# Designing a minibinder against uridine phosphorylase

Target, uridine phosphorylase from Enterobacteriaceae: MSKSDVFHLGLTKNDLQGAQLAIVPGDPERVEKIAALMDKPVKLASHREFTSWRAELDGKAVIVCSTGIGGPSTSIAVEELAQLGIRTFLRIGTTGAIQPHINVGATFW

Starting binder, 77 residues: MRRRRRFYVEVIYLDGGQFVFEFDPDDDDDEDEVERALVELAKEIMEAMEEDEDEDGNERFVRYYLAIVDFFRRLFA

Predicted complex (target, then binder):
């Protein structure tokens, strides 16, 4: 009976169809536009600021899911998508100044 | 150019690495162009994911980084 593996996004593992990459804009209105640029876009769920679509790039499933504006809602979306199998998140946003940074664990030696 | 949107792209993978790139669109503030570039970047990242069958996280991090840098170099060309 465990229908949903995650509560806030309202998704199941099957909804992802094996996708490993998610595009995570902050604004739910951008989700449909981004998914429409790919193949076979289909809406999966919409809960509050979390709108999710699935599409395909070169035959592979991709998830597009809005995170909302704040840090807490972004953490929720990323954490729940990771539980469903997403390993890589591509986030887009608008802001003033952002500096590129690389995690300390990167190969620098 | 009176008002320019500044966009950022952040790539996060579960091994704890992340990349944040900031860019300005050209003189145009065409949202479709930015979103199309985002989809093309996603395509580049997915191709890099397929080529990295080695489980070394450092090698995967470098491969993702090079793919992203190469994409932005082409975008500015």
């Amino acid at each position: 009976m465990s229908k949903s593996d995650v509560f806030h996004l309202g998704l199941t593992k099957n909804d992802l169809q094996g996708a490993q990459l998610a595009i995570v804009p902050g604004d739910p209105e951008r989700v449909e536009k981004i998914a429409a640029l790919m193949d076979k876009p289909v809406k999966l769920a919409s809960h509050r600021e979390f709108t999710s679509w699935r599409a395909e790039l070169d035959g592979k499933a991709v998830i597009v899911c809005s995170t909302g504006i704040g840090g807490p809602s972004t953490s929720i979306a990323v954490e729940e998508l990771a539980q469903l199998g997403i390993r890589t998140f591509l986030r887009i946003g608008t802001t003033g100044a952002i500096q590129p940074h690389i995690n300390v664990g990167a190969t620098f030696w | 150019m009176r008002r320019r949107r500044r966009f950022y792209v952040e790539v996060i993978y579960l091994d704890g690495g992340q990349f944040v790139f900031e860019f300005d669109p050209d003189d145009d503030d065409d949202e479709d162009e930015v979103e199309r570039a985002l989809v093309e970047l996603a395509k580049e990242i997915m191709e890099a994911m397929e080529e990295d069958e080695d489980e070394d996280g450092n090698e995967r991090f470098v491969r993702y980084y090079l793919a992203i840098v190469d994409f932005f170099r082409r975008l500015f060309a």

The site combines an exposed strand with a hydrophobic patch. The binder's first strand forms backbone hydrogen bonds along target Arg87 to Thr95. Its first helix lies across target Leu21, Ile23, Ile34, Leu37, Leu57, Leu90 and Ile92, with target Arg30 and Lys33 at one end and Asp58 and Lys60 at the other. Its second strand and second helix meet the target loop around Ile102.

All structures and binding effects described here come from computation, and none has been measured in a laboratory. Each variant is made from, and compared with, the current lead, which at first is the starting binder.

## The first helix and its surroundings

What do V20T and E35D do to the starting binder?

They are predicted to be harmless, but bring no gain. On the binder's first helix, the shorter Asp35 keeps the salt bridges that Glu35 makes with target Arg30 and Lys33, while giving up the packing against Ile34. On the second strand, Thr20 loses valine's contact with target His101. Neither mutation is kept.

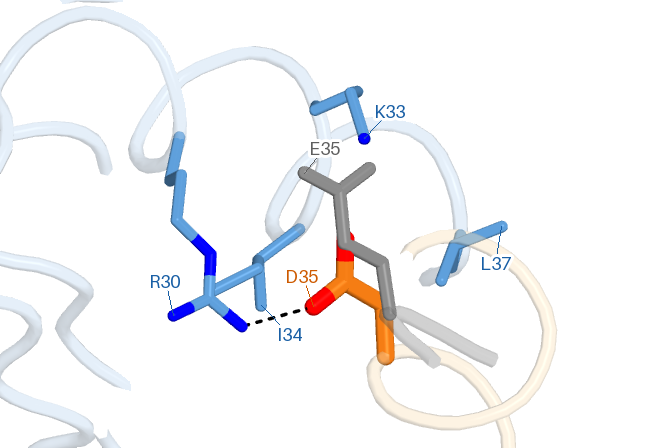
E35D beside target Arg30, Lys33 and Ile34, with the old side chain in gray, the new one in orange and target residues in blue. Throughout, dashed lines are the polar contacts of just the one model drawn; the description keeps to bonds found in a majority of the models.

How does the binder respond to I12Q, L38S, N58Y and F61I?

The predicted effect is neutral, so the current lead stays. Binder Leu38 sits among target Ile23, Leu90 and Ile92, which the small, polar Ser38 only grazes. On the second helix, Ile61 loses target Ile102 and Tyr58 finds no lasting partner, while Gln12 preserves the strand pairing with target Phe89. The binder shifts and brings Val34 against target Arg30, which may offset some lost packing.

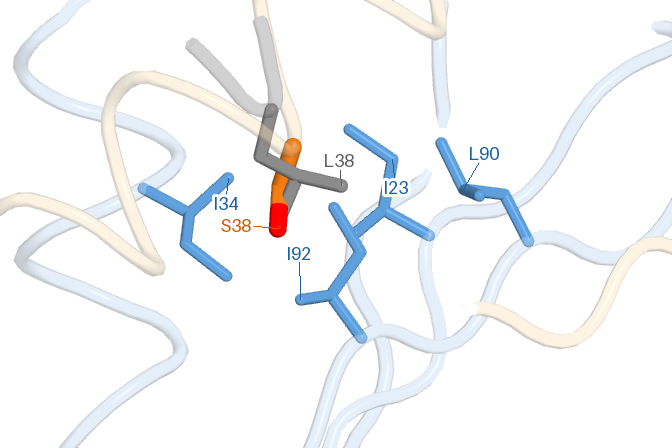
L38S among target Ile23, Ile34, Leu90 and Ile92.

What comes of I12D, E35Q, F61Y and Y64L?

This set is predicted to be harmless and is not carried forward. Binder Gln35 still rests on target Ile34 but cannot form glutamate's salt bridges, suggesting that they are dispensable here. Asp12 keeps the hydrogen bond to target Phe89, which runs through the backbone. Tyr61 trades target Ile102 for Val104 and Thr107, and Leu64, like the tyrosine before it, just brushes target Thr88.

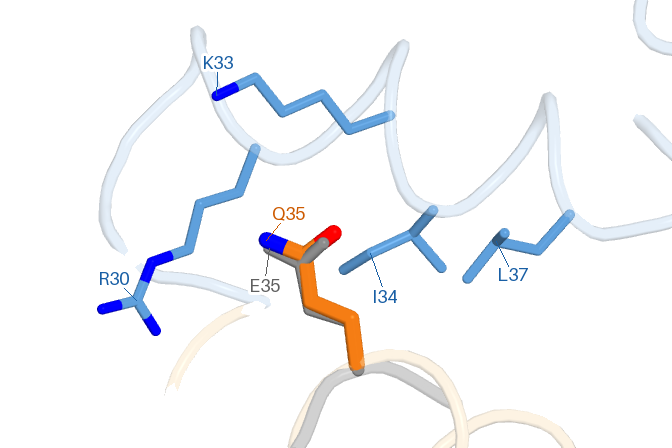
E35Q near target Arg30, Lys33 and Ile34.

Do Y13K, R36K, M46L and F61L make a difference?

Hardly any is predicted, and the current lead stands. Binder Leu46 retains methionine's contacts with target Leu21, Leu57 and Lys60 but falls short of Val62. Lys36 settles more fully against target Leu37, Leu61 lets go of target Ile102, and position 13 remains at the fringe of target Arg87 and Thr88.

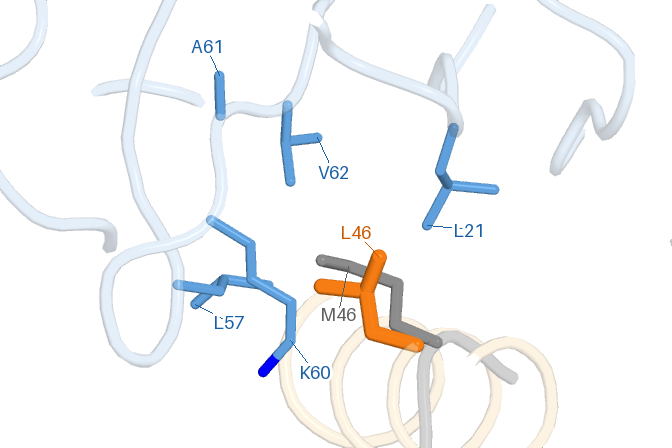
M46L with target Leu21, Leu57, Lys60 and Val62.

What if E35D is paired with F21L?

The pair is predicted to be harmless, with no benefit to carry forward. This time binder Asp35 holds on to target Arg30 and Ile34 and loses the salt bridge to Lys33. Position 21, on the second strand, has no persistent target contact with either side chain.

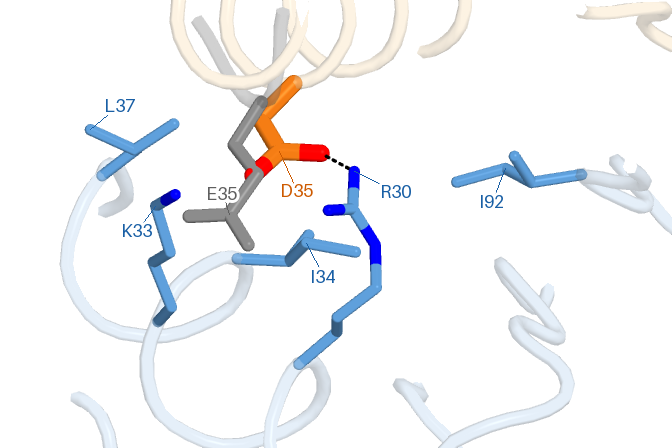
E35D with target Arg30, Lys33, Ile34 and Ile92.

How do V39N and A42V fare?

They are predicted to be very harmful and are dropped. In the current lead, binder Val39 nestles against target Leu37, Met38 and Leu57, and Ala42 against Ile23. The variant cannot be placed reliably on the target, so its contacts are unknown. Asparagine may bury a polar amide among hydrophobic groups, and valine may crowd a space suited to alanine. Either or both could be responsible.

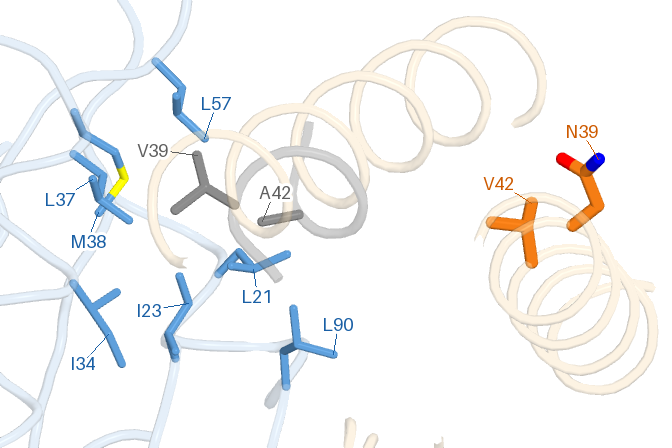
V39N and A42V laid onto the earlier design's pose, near target Ile23, Leu37, Met38 and Leu57.

## The paired strand and neighboring helix contacts

What happens with F7H and E50D?

Predicted binding is essentially unchanged, and neither is adopted. On the binder's first strand, His7 lies against target Thr94 as phenylalanine does. On the first helix, Asp50 preserves both the packing and the salt bridge with target Lys60. Swapping ring for ring and acid for acid appears to conserve what these positions supply.

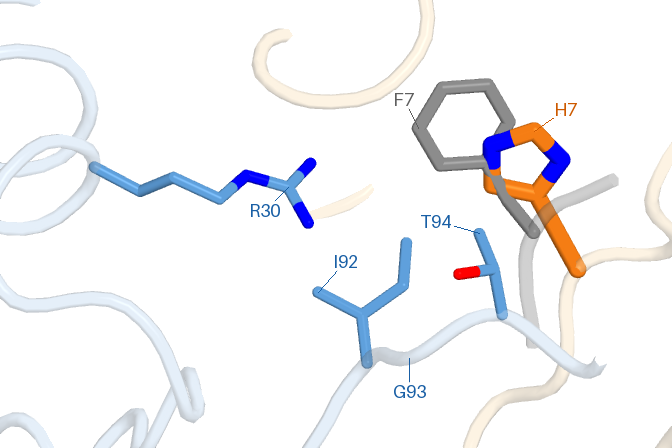
F7H beside target Ile92, Gly93 and Thr94.

Where do V11L, V20I, M46I and Y64K leave the design?

They leave it about level: the set is predicted to be harmless and is not retained. Binder Ile46, like leucine earlier, keeps target Leu21, Leu57 and Lys60 while losing Val62. Leu11 only skims the target strand, much as valine does. Ile20 exchanges target His101 for a faint touch on Pro100, and Lys64 loses tyrosine's marginal contact with target Thr88.

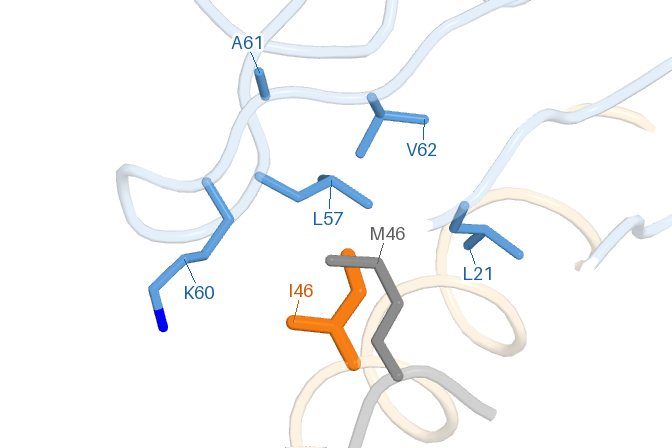
M46I among target Leu21, Leu57, Lys60 and Val62.

What about F7Y together with V11L?

This pair is predicted to be very helpful, and the variant becomes the current lead. Binder Tyr7 keeps the contact with target Thr94 and adds Ile92, while Leu11 itself makes only glancing contacts. The binder repositions so that Tyr13 meets target Arg87 and Thr88 and Leu38 reaches target Ile34, although Ile45 leaves target Leu90. Binder Arg60 also moves clear of the similarly charged target Arg87.

A better overall fit is a plausible cause. V11L has already appeared in a neutral variant, which points toward Tyr7, but neither mutation is tested alone.

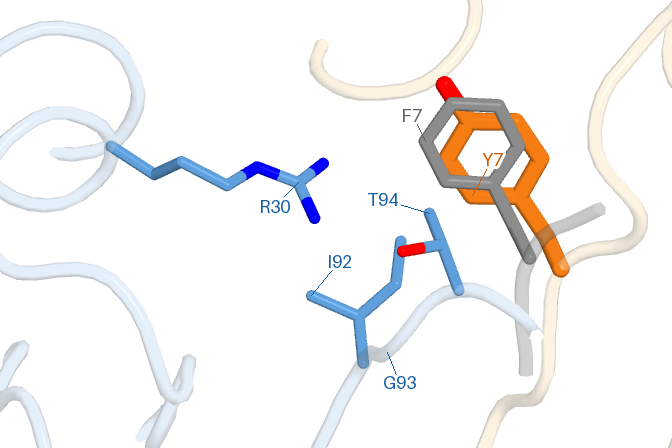
F7Y with target Arg30, Ile92 and Thr94.

How do E10D, F19H, V34Y and Y65L affect this lead?

The prediction is strongly harmful, and all are discarded. The mutated sites explain little: binder Asp10 keeps its backbone bond and salt bridge to target Arg91, Tyr34 gains packing on target Ile92, and positions 19 and 65 have no stable target contact before or after. Elsewhere, binder Tyr13 and Tyr64 lose interactions with target Thr88, and Met49 with target Leu21, so the damage may be indirect.

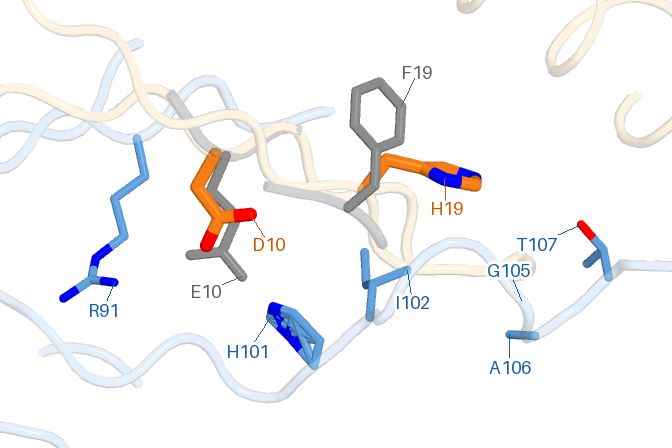
E10D and F19H with target Arg91, His101 and Ile102.

What is the effect of Y7L, F21M, E35R and K43R?

Together they are predicted to be very harmful, leaving the current lead in place. Binder Leu7 keeps target Ile92 but loses Thr94. Arg35 gives up the salt bridge to target Arg30 and puts a positive charge beside Lys33. Arg43 gains a salt bridge to target Asp58, and Met21 makes no regular contact. The missing ring and the charge repulsion are both reasonable suspects.

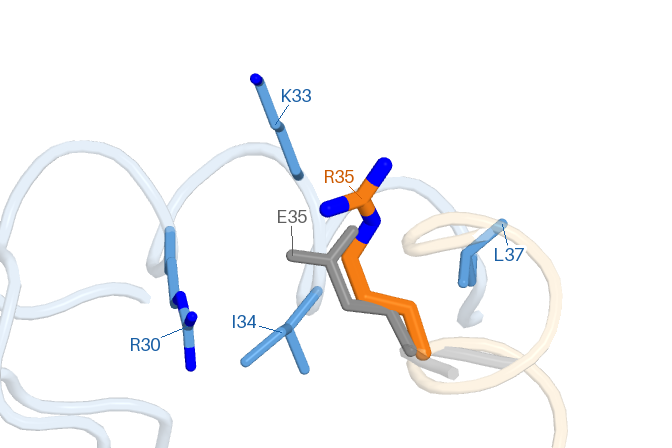
E35R next to target Arg30, Lys33 and Ile34.

What follows from E10Q, E22H, Y65F and A77Q?

These are predicted to be helpful, and all four pass into the current lead. Binder Gln10 keeps the backbone bond to target Arg91 but loses the salt bridge. His22 lightly touches target Thr95, while Phe65 and Gln77 have no consistent target partner. Elsewhere, binder Val34 gains packing on target Ile92 and Ile45 loosens from target Leu21. These contacts do not clearly explain the gain.

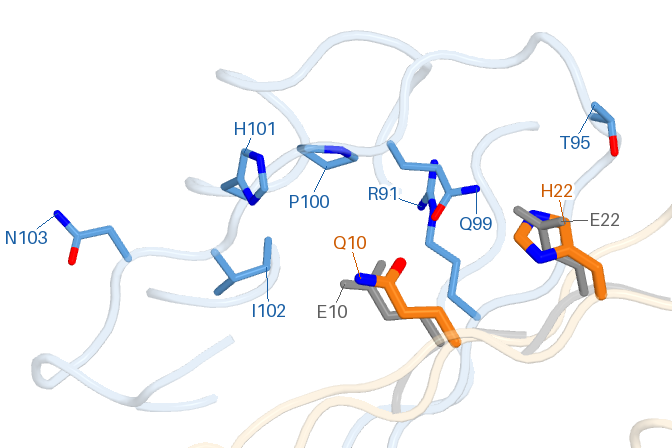
E10Q and E22H with target Arg91, Thr95 and the stretch from Gln99 to Asn103.

## The binder's hairpin and flanking helices

How does the current lead take F19E and E35D?

The pair is predicted to be severely harmful and is set aside. Binder Asp35 retains target Arg30 and Ile34, and position 19, on the second strand, has no sustained target contact in either form. Although new contacts appear elsewhere, binder Tyr8 loses target Ile92, and Tyr13 and Asp15 lose target Arg87. Since E35D is tolerated in the starting binder, suspicion falls on Glu19, which might disturb the binder's own packing.

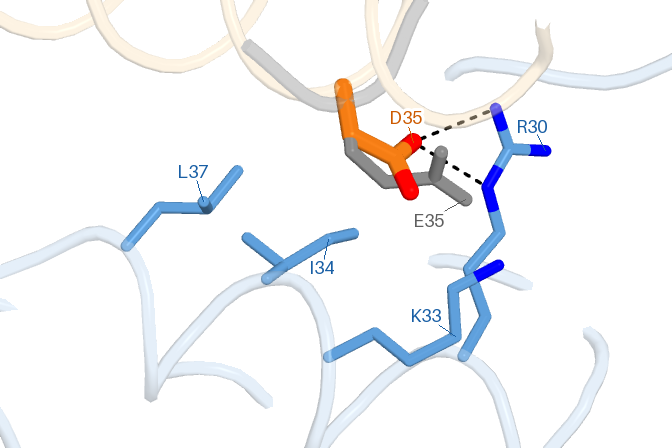
E35D alongside target Arg30, Lys33, Ile34 and Leu37.

And if F19E comes with I12T?

A large harmful effect is again predicted, and the current lead is unchanged. Binder Thr12 keeps isoleucine's backbone bond and packing with target Phe89, and Glu19 still has no target partner. Binder Tyr8 and Tyr13 once more lose target Ile92 and Arg87, respectively. The repetition strengthens the inference that Phe19 supports the binder's shape, though F19E is never tried alone.

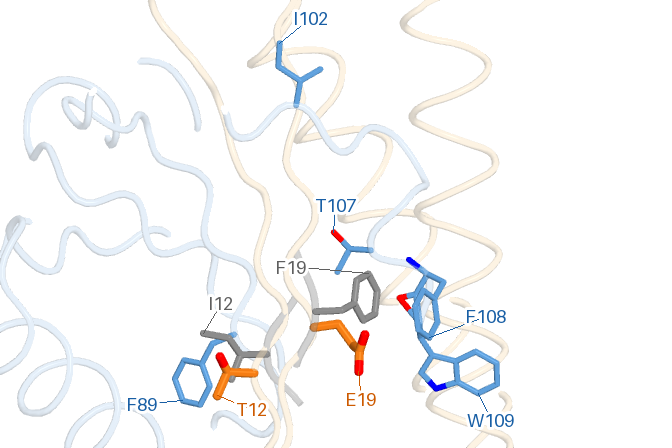
I12T and F19E with target Phe89, Ile102, Phe108 and Trp109.

What do R6K and Y8I change?

They are predicted to be harmful and are not kept. Both binder positions retain their backbone pairing, with target Thr95 and Gly93, though Lys6 in the adjoining loop loses a further hydrogen bond to Thr95. Ile8 cannot make tyrosine's hydrogen bond to target Arg91, and its packing moves from target Ile92, Gly93 and Thr94 to Thr95 and Ile98. Backbone pairing alone apparently cannot make up for these losses.

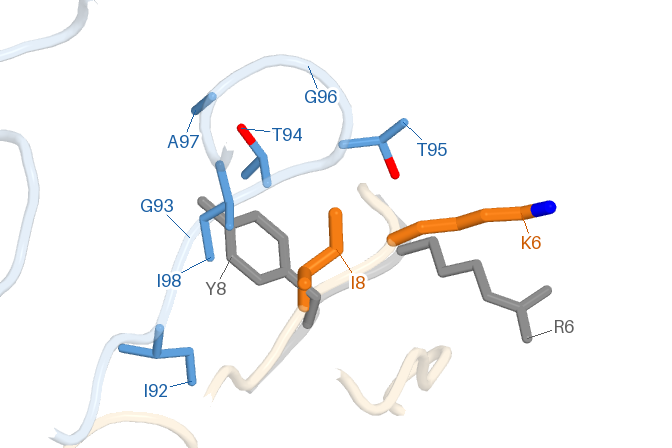
Y8I and R6K along target Ile92 to Ile98.

How do L14I, D32N, E35V and F61H turn out?

The combination is predicted to be harmful, so the current lead remains. In the binder's hairpin loop, Ile14 preserves the contacts with target Arg87 and Phe89. Asn32 and Val35, however, remove salt bridges to target Lys33 and Arg30, and His61 loses phenylalanine's contact with target Phe108. An uncharged Gln35 is tolerated in an earlier variant, so the cost may come from removing both acids or from several losses adding up.

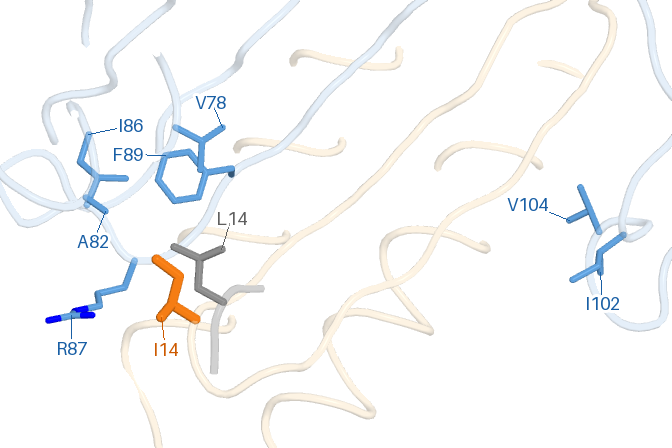
L14I near target Ala82, Arg87 and Phe89.

What results from L11E, L41V, I45L and F61Y?

This variant is predicted to be very harmful and is rejected. Binder Glu11 and Leu45 both press more closely on target Thr88, Val41 keeps target Leu90, and Tyr61 loses target Phe108. Binder Tyr8 and Tyr13 lose packing along the target strand, and Arg60 returns near target Arg87. A charge at the formerly hydrophobic position 11 could unsettle the strand, but its effect cannot be separated from the others.

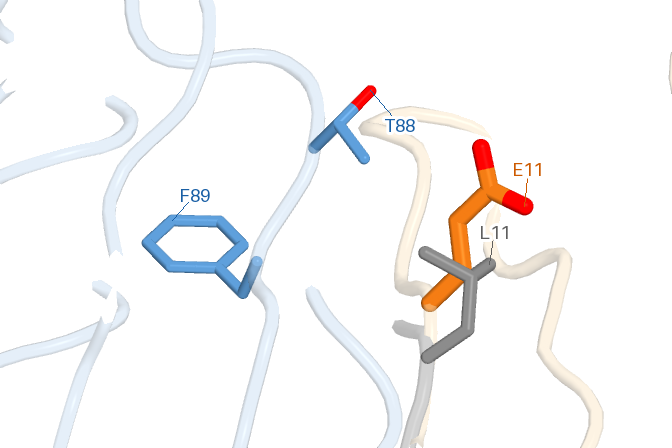
L11E beside target Thr88 and Phe89.

## The whole interface

The best design carries F7Y, E10Q, V11L, E22H, Y65F and A77Q. It is predicted to bind far better than the starting binder, and its interface is modelled with confidence.

Final binder: MRRRRRYYVQLIYLDGGQFVFHFDPDDDDDEDEVERALVELAKEIMEAMEEDEDEDGNERFVRYFLAIVDFFRRLFQ

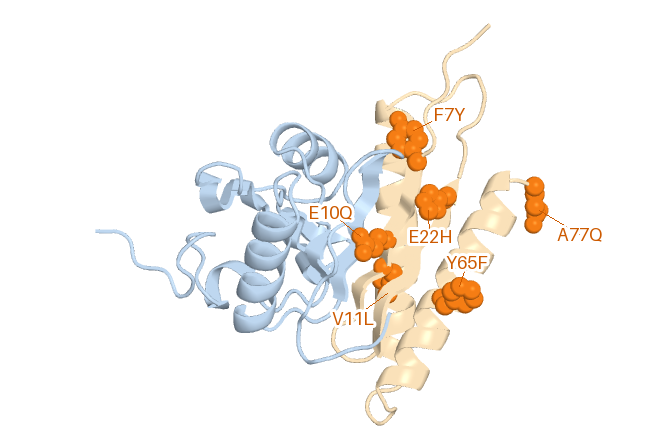
The final complex, with the target in pale blue, the binder in pale orange and side chains that differ from the start as orange spheres.

What does this target want from a binder?

The predictions favor a strand that pairs with target Arg87 to Thr95 and covers it with large side chains, notably binder Tyr7, Tyr8 and Tyr13. Packing by Tyr13 appears with the large gain and is partly lost in most of the later harmful variants. Binder positions 10 and 12 keep their backbone bonds with varied side chains, and a salt bridge to target Arg91 seems unnecessary.

On the first helix, they favor a hydrophobic face made of binder Leu38, Val39, Leu41, a small Ala42 and Met46. Position 46 also accepts leucine or isoleucine, and position 38 tolerates serine in one shifted pose. Acids at binder positions 31, 32 and 35 complement target Arg30 and Lys33, and either acid at position 50 suits target Lys60.

Because the mutations come in groups, the warnings are inferences. The predictions argue against combining a polar residue at binder position 39 with extra bulk at 42, against a positive charge at 35 or removing the acids at both 32 and 35, and against aliphatic replacements for Tyr7 or Tyr8. They also favor keeping Leu11 and Phe19 hydrophobic, even though these residues make little or no contact with the target in the final design.